# Editing a nanobody against a VapC family toxin

The target is a type II toxin-antitoxin system VapC family toxin from an unclassified Alkalinema.

Target sequence: MSQYILDTNHLRAYEYLQPKLMAKVMAIGMSQIAITGITVEEQAQGWLKAIRSASQAPLARRAEKFGWAYGGLRMSVQMVNRFEILDFSGTSYERFLEFRRQGIRISTHDLQIAAIAIDVGGVVVTQNLRDFEQVPGLRVENWL

Starting nanobody, numbered sequentially along the chain: EVQLVESGGGLVQAGGSLRLSCVASGITIAFDPLAWYRQPPGNERDWVATISRGKTNYADSVKGRFTVSRDNAKNTLYLQMNSLEPEDTATYYCWDNVWAIWGQGTLVTVSS

Predicted complex (target, then binder):
């Protein structure tokens, strides 16, 4: 069972071989590290946007931009599948709603990640410590 | 079968140069974030250089002396090592981050 949950920024840093993050990941081990379906959603949206941009580029640049965009999509799919991927379940949705009723003011995606983390007893790994620390009972770390 | 194979290591005098190659087979590395690491005798494996999406980064200890590059047509990652010092003695490994694989390593020995 994974103990740590990377936010999307940390997954992207992993994807691009950020040295400090890679050292931490290699020391802890992939079996202890998860991402969420929220991060999968954000990665897919980003690469679908890149594909749309390539289709609208000037003709001279299209071949290169399509190669980059579809290559990036393939890379991201392969790399996200190396992690345990935690679902935003019905239980996580109810917890998310309770946090909103308490007036916690952070982005929807960050609050969804927080709800998942509480459900599984995991540690959120994020650079956005101030926002996540608003969530009662949530443990947070920054590996960047 | 998916493999990374390093070559180009050997014995060189301090101040000399070597070029390491890492040839990929069974995969295409054109878009992959790739890195060189090294393991000095009796020590942990240390990061040396990264090439990712057209950008390169280097450990402070090798900056200005080492250059990482990629030849997509040959499916090969390179490390050009200049002004070698005895402290550069290590087994050098390449890493493909998409496939999460290491090469077998190539030994570089720098004599004083």
């Amino acid at each position: 069972m994974s103990q740590y949950i990377l936010d999307t920024n940390h997954l992207r840093a992993y994807e691009y071989l950020q040295p400090k993050l890679m050292a931490k990941v290699m020391a802890i081990g992939m079996s202890q590290i998860a991402i969420t379906g929220i991060t999968v959603e954000e990665q897919a949206q980003g690469w679908l946007k890149a594909i749309r941009s390539a289709s609208q580029a000037p003709l001279a640049r299209r071949a290169e931009k399509f190669g980059w965009a579809y290559g990036g999509l393939r890379m991201s799919v392969q790399m996200v599948n190396r992690f345990e991927i935690l679902d935003f379940s019905g239980t996580s949705y109810e917890r998310f709603l309770e946090f909103r009723r308490q007036g916690i003011r952070i982005s929807t995606h960050d609050l969804q990640i927080a709800a998942i983390a509480i459900d599984v007893g995991g540690v959120v790994v994020t650079q956005n410590l101030r926002d996540f620390e608003q969530v009662p009972g949530l443990r947070v770390e920054n590996w960047l | 079968e998916v493999q990374l194979v390093e070559s180009g290591g050997g014995l060189v005098q301090a101040g000399g140069s070597l070029r390491l190659s890492c040839v990929a087979s069974g995969i295409t590395i054109a878009f992959d974030p790739l890195a060189w690491y090294r393991q000095p005798p009796g020590n942990e494996r240390d990061w040396v250089a990264t090439i990712s999406r057209g950008k390169t980064n280097y450990a402070d200890s090798v900056k200005g002396r080492f250059t990482v590059s990629r030849d997509n047509a040959k499916n090969t990652l390179y490390l050009q090592m200049n002004s070698l010092e005895p402290e550069d003695t290590a087994t050098y490994y390449c890493w493909d981050n998409v496939w999460a694989i290491w090469g077998q390593g190539t030994l570089v020995t720098v004599s004083s």

All structures and outcomes here are computed rather than measured, and real binding may differ.

## Step 1: p.Pro33Val and p.Ser52Arg

The edits p.Pro33Val and p.Ser52Arg, when placed in the starting design, shift predicted binding unfavorably. In the binder's CDR1, Pro33 rests against target Leu17 and Met75. Valine keeps Leu17 but trades Met75 for Glu15. In CDR2, Ser52 only grazes target Tyr16, whereas arginine lies against it and forms a salt bridge with Glu15.

Nearby, binder Arg53 loses target Tyr16, and binder Asn97 shifts from target Glu15 and Met79 toward Tyr14. The salt bridge may not repay the lost methionine packing, although neither edit can be blamed alone. The starting design remains the running best.

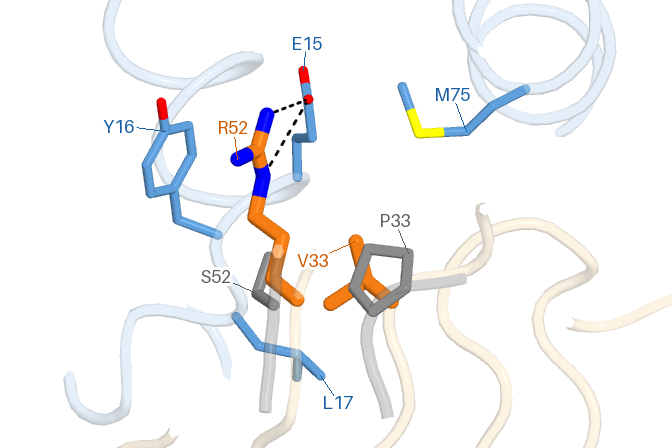
The edits p.Pro33Val and p.Ser52Arg, with old side chains in gray, new ones in orange, and target Glu15, Tyr16, Leu17 and Met75 in blue. Throughout, dashed lines are the polar contacts of just the one model drawn; the description keeps to bonds found in a majority of the models.

## Step 2: p.Ala30Lys and p.Asp32Asn

Judged against the running best, p.Ala30Lys with p.Asp32Asn confers improved predicted binding. Both sit in CDR1. Binder Ala30 has no stable partner, while Lys30 hydrogen-bonds through its backbone to target Arg74. Binder Asp32 forms a salt bridge with that arginine, but the neutral Asn32 only brushes it and target Met75.

Binder Phe31 gains target Trp68, and binder Pro33 and Ser52 pick up target Glu15, while CDR3 gives up contacts with target Glu15, Met79 and Arg82. Better seating of CDR1 and CDR2 plausibly outweighs the lost salt bridge. Both edits are carried forward, and the credit belongs to the pair.

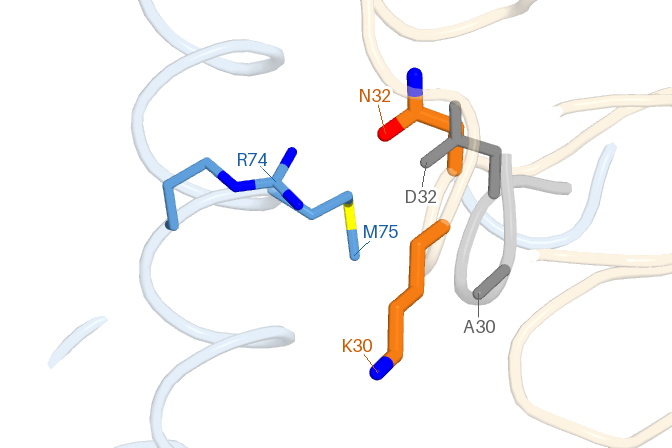
The edits p.Asp32Asn and p.Ala30Lys beside target Arg74 and Met75.

## Step 3: p.Pro33Lys and p.Asn97Leu

Modelled binding after p.Pro33Lys and p.Asn97Leu is much weaker. Binder Lys33 keeps target Leu17 and bonds to the Glu15 backbone, but lacks proline's contact with Met75. In CDR3, Asn97 hydrogen-bonds to target Tyr14 through both side chain and backbone. Leucine replaces these bonds with packing against target Tyr14, Glu15 and Met79.

Binder Phe31 also leaves target Trp68 and Gly71. Removing a rigid proline may loosen CDR1, and leucine cannot make an amide's hydrogen bonds, so either edit could be costly. Neither is kept.

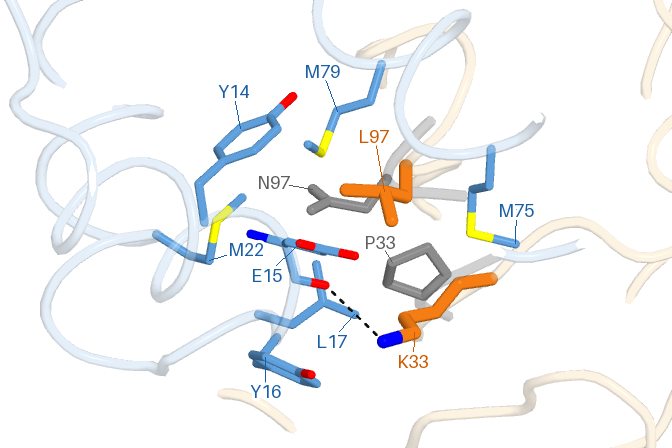
The edits p.Asn97Leu and p.Pro33Lys among target Tyr14, Glu15, Leu17, Met75 and Met79.

## Step 4: p.Lys30His and p.Lys55Gln

Note that p.Lys30His with p.Lys55Gln is expected to leave the complex about as stable as before. Binder His30 retains the hydrogen bond to target Arg74, understandably, since that bond uses the binder's backbone. At CDR2 position 55, lysine and glutamine alike merely skim target Tyr16. The running best stays as it is.

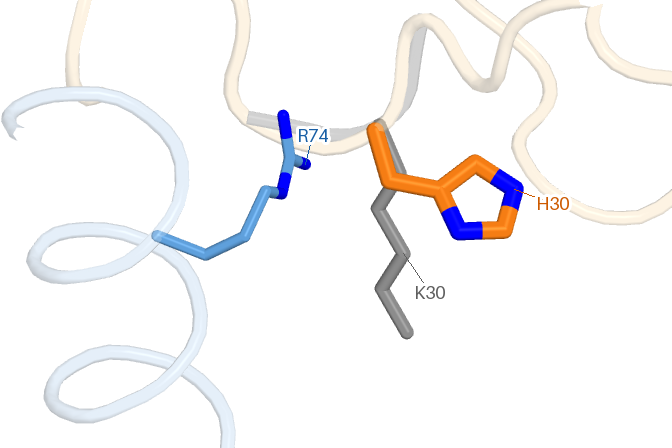
The edit p.Lys30His next to target Arg74.

## Step 5: p.Arg53Phe

In the p.Arg53Phe mutant, predicted target binding is roughly preserved. Arg53 in CDR2 lies against the target's aromatic Tyr16, Trp47 and Trp68. Phenylalanine keeps these partners and adds target Glu15 and Met75.

A flat guanidinium group and a phenyl ring can both cover aromatic surfaces, which may explain the tie. The added contacts bring no evident gain, and the edit is not adopted.

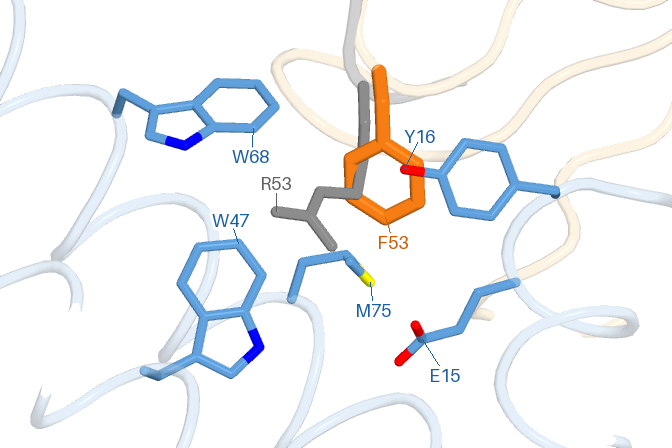
The edit p.Arg53Phe with target Glu15, Tyr16, Trp47, Trp68 and Met75.

## Step 6: p.Arg53Gly and p.Val98Ala

Against the running best, p.Arg53Gly with p.Val98Ala is predicted to make a far poorer binder. Glycine at binder position 53 has no side chain to reach target Tyr16, Trp47 and Trp68. In CDR3, Val98 fits against target Met75, Gln78 and Met79. Alanine retains only Met75, although its backbone bonds to target Arg82.

Binder Phe31 also loses target Gly71, and binder Trp95 loses target Met26. Trimming both loops probably removes more packing than new contacts around target Tyr16 and Pro19 replace. Each edit's share is unknown, and both are dropped.

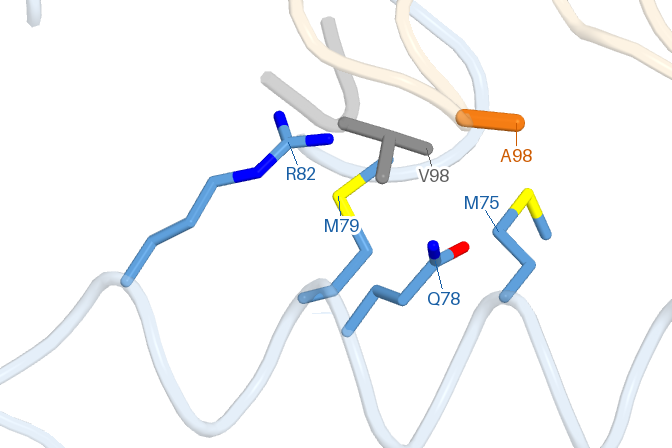
The edit p.Val98Ala facing target Met75, Gln78, Met79 and Arg82.

## Step 7: p.Lys30Ser

Placed in the running best, p.Lys30Ser leaves predicted binding about where it was. Binder Ser30 makes the same backbone hydrogen bond to target Arg74 as lysine and histidine do. This suggests that neither length nor positive charge matters much at this position. Lys30 stays.

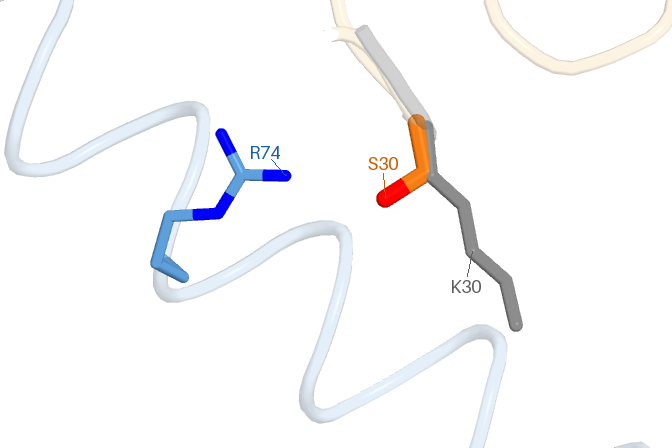
The edit p.Lys30Ser beside target Arg74.

## Step 8: p.Ser52Tyr

Judged against the running best, p.Ser52Tyr confers improved computed binding. Binder Ser52 touches target Tyr16 and hydrogen-bonds to the Glu15 backbone. Tyrosine bonds to target Glu15 itself and spreads over Glu15, Tyr16 and Met75. In CDR3, Trp99 also gains target Gln78.

Tyrosine seems suited to this mixed surface, offering a ring to the nonpolar parts and a hydroxyl that can pair with a carboxylate. As the only edit, it takes the credit, and it joins Lys30 and Asn32 in the running best.

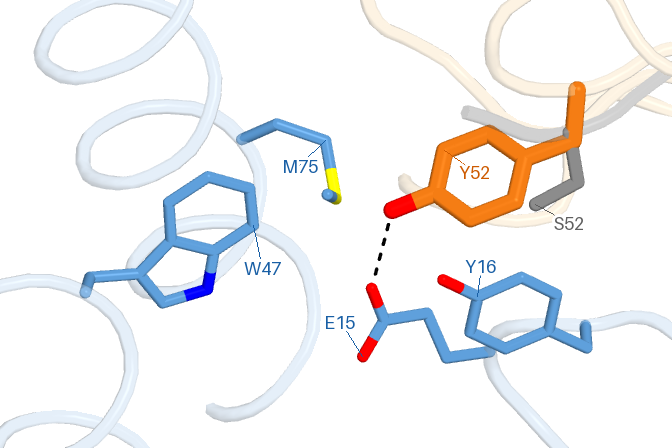
The edit p.Ser52Tyr with target Glu15, Tyr16, Trp47 and Met75.

## Step 9: p.Asn97Thr

Predicted binding after p.Asn97Thr is about the same. Binder Thr97 keeps its own backbone's hydrogen bond to target Tyr14 and still nestles against Tyr14 and Leu17. Asparagine's side-chain bond to the Tyr14 backbone disappears.

Elsewhere, binder Ala35 gains target Leu17, while binder Trp99 loses target Gln78. A small, neutral polar residue apparently suffices here, even without the amide. The running best retains Asn97.

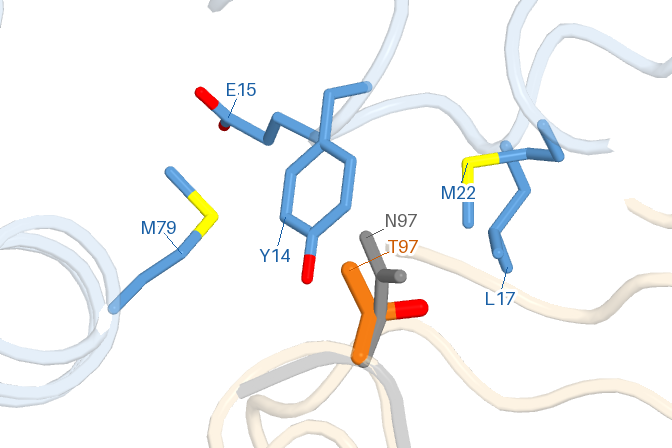
The edit p.Asn97Thr near target Tyr14, Glu15, Leu17, Met22 and Met79.

## Step 10: p.Asn97Asp

The edit p.Asn97Asp is expected to weaken the complex greatly. Binder Asn97 sits against target Tyr14 and Leu17, but with aspartate the binder cannot be placed reliably, so there are no new contacts to interpret.

Chemistry offers a possible reason. Aspartate has nearly the same shape, yet its side chain cannot donate a hydrogen bond and brings a charge into largely nonpolar surroundings. Since threonine does without the side-chain bond, the cost of burying charge is the likelier cause. The edit is discarded.

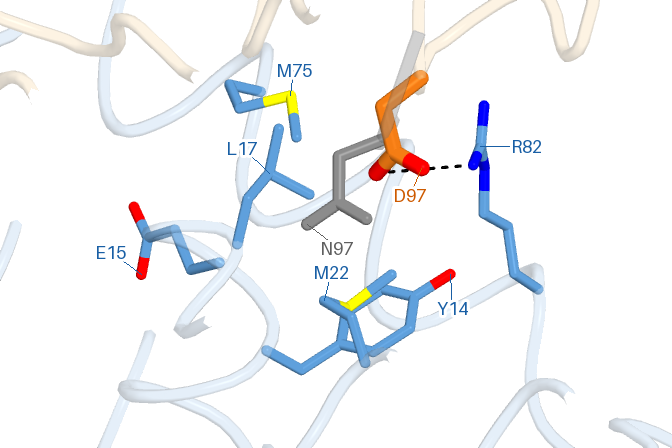
The edit p.Asn97Asp with target Tyr14, Glu15, Leu17, Met22, Met75 and Arg82.

## Step 11: p.Tyr52Ser and p.Asn57Ser

In the mutant carrying p.Tyr52Ser and p.Asn57Ser, modelled target binding is diminished. Binder Ser52 returns to the backbone of target Glu15 and keeps Tyr16, but no longer reaches Met75. CDR2 position 57 makes no lasting contact with either side chain.

Binder Trp99 loses target Gln78 and Arg82, while binder Lys30 and Asn32 gain hydrogen bonds to target Arg74. Given step 8, losing the tyrosine probably explains the decline, though an effect of Ser57 cannot be excluded. Neither edit is kept.

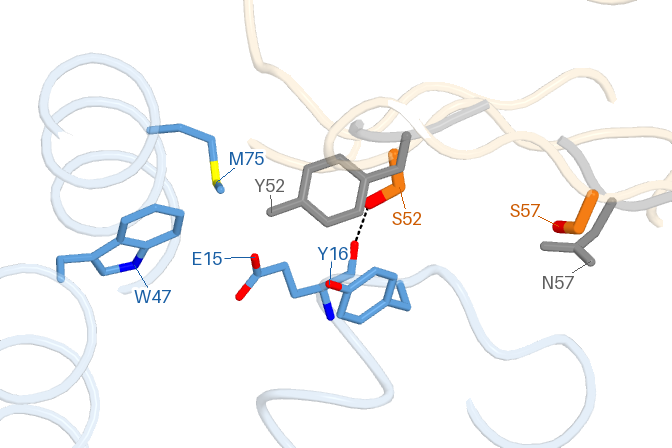
The edits p.Tyr52Ser and p.Asn57Ser with target Glu15, Tyr16, Trp47 and Met75.

## Step 12: p.Asn32Phe and p.Arg53Val

Against the running best, p.Asn32Phe with p.Arg53Val is predicted to leave a much poorer binder. Binder Phe32 settles onto target Met75, which asparagine hardly reaches. Binder Arg53, which in the current design hydrogen-bonds to target Tyr16, becomes a valine touching target Trp68 instead. Binder Trp99 loses target Arg82.

Valine may be too short to replace arginine, or phenylalanine may crowd CDR1. These modest contact changes do not explain so large a drop. The running best is unchanged.

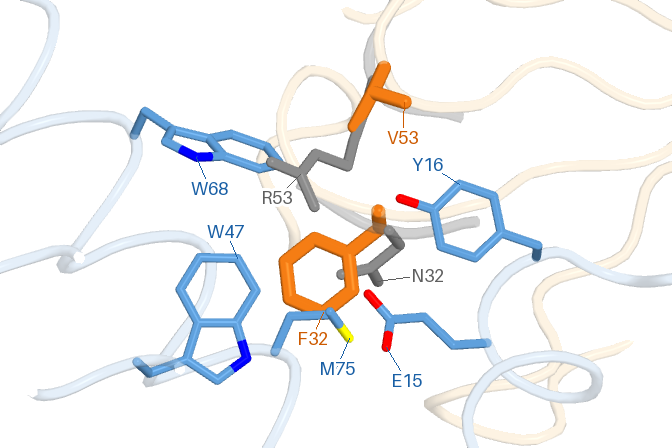
The edits p.Arg53Val and p.Asn32Phe among target Tyr16, Trp47, Trp68 and Met75.

## Step 13: p.Phe31Gln and p.Asn97Lys

The edits p.Phe31Gln and p.Asn97Lys, when placed in the running best, shift predicted binding very unfavorably. Beforehand, binder Phe31 covers target Trp68 and Gly71, and binder Asn97 bonds to target Tyr14. Afterward, no trustworthy arrangement of the complex emerges.

Glutamine removes a ring from the flat helix surface that a glycine exposes. Lysine adds length and charge where aspartate also fares badly, which fits a preference for small neutral residues, but the effects cannot be separated. Both edits are set aside.

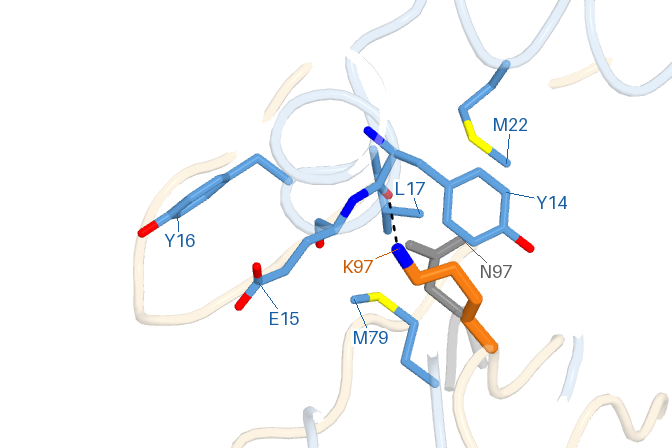
The edit p.Asn97Lys with target Tyr14, Glu15, Tyr16, Leu17, Met22 and Met79.

## Step 14: p.Tyr52Leu and p.Arg53Phe

Judged against the running best, p.Tyr52Leu with p.Arg53Phe confers diminished predicted binding. Binder Leu52 holds only target Tyr16, giving up Met75 and the hydrogen bond to Glu15. Binder Phe53 exchanges arginine's bond to target Tyr16 for packing against Tyr16, Trp68 and Met75. In CDR3, the Asn97 backbone switches from target Tyr14 to Arg82.

Phe53 alone is neutral in step 5, so leucine is the likelier liability, although that earlier comparison has serine at position 52. The running best keeps Tyr52 and Arg53.

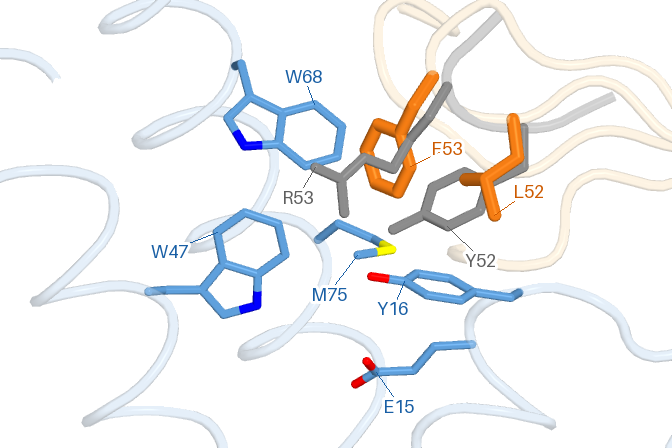
The edits p.Arg53Phe and p.Tyr52Leu with target Glu15, Tyr16, Trp47, Trp68 and Met75.

## Step 15: p.Val98Tyr

Computed binding after p.Val98Tyr is far weaker. Binder Tyr98 keeps valine's contacts with target Met75 and Gln78 and adds backbone hydrogen bonds to Gln78 and Arg82, but loses Met79. In CDR1, Phe31 comes away from target Trp68 and Gly71, and Pro33 from target Glu15.

The large ring may not fit where valine does, tilting the binder and pulling CDR1 out of place. The edit is not kept.

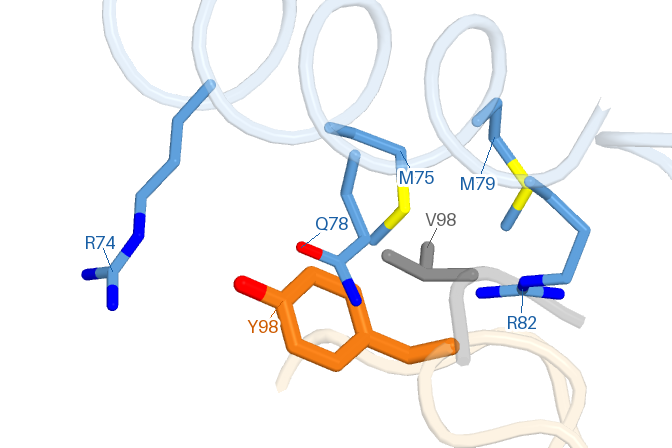
The edit p.Val98Tyr facing target Arg74, Met75, Gln78, Met79 and Arg82.

## The final design

The overall best is the design from step 8, carrying p.Ala30Lys, p.Asp32Asn and p.Ser52Tyr. It is predicted to bind far better than the starting nanobody, and its interface is modelled with confidence.

Final sequence: EVQLVESGGGLVQAGGSLRLSCVASGITIKFNPLAWYRQPPGNERDWVATIYRGKTNYADSVKGRFTVSRDNAKNTLYLQMNSLEPEDTATYYCWDNVWAIWGQGTLVTVSS

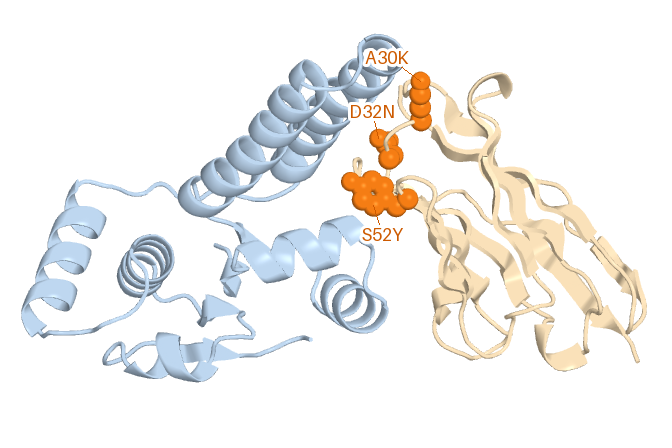
The whole final complex, with the target in pale blue, the binder in pale orange, and side chains that differ from the start as orange spheres.

## What this target wants from a binder

The predictions favor a binder that covers both the target's Tyr14 to Leu17 stretch and its helical surface from Trp68 to Arg82. Binder Pro33 and Tyr52 bridge these regions, and binder Phe31 lies over target Trp68 and Gly71. The binder's unedited aromatics extend the interface: Tyr37, Trp95 and Trp102 meet target Met26, Trp47 meets target Pro19, and Trp99 meets target Gln78 and Arg82.

On the binder, the favored choices are tyrosine at 52 for combined packing and hydrogen bonding, a large side chain with a flat group at 53, a small neutral polar residue at 97, and a compact hydrophobic valine at 98. Position 30 accepts lysine, histidine or serine. Phe31, Asn32 and Pro33 appear worth keeping, though the evidence comes only from paired edits.

The predictions disfavor aspartate at 97 and tyrosine's bulk at 98. Paired edits also caution against lysine or leucine at 97 and against shrinking 52, 53 or 98. A new salt bridge or hydrogen bond is no assurance of better predicted binding when packing is lost elsewhere.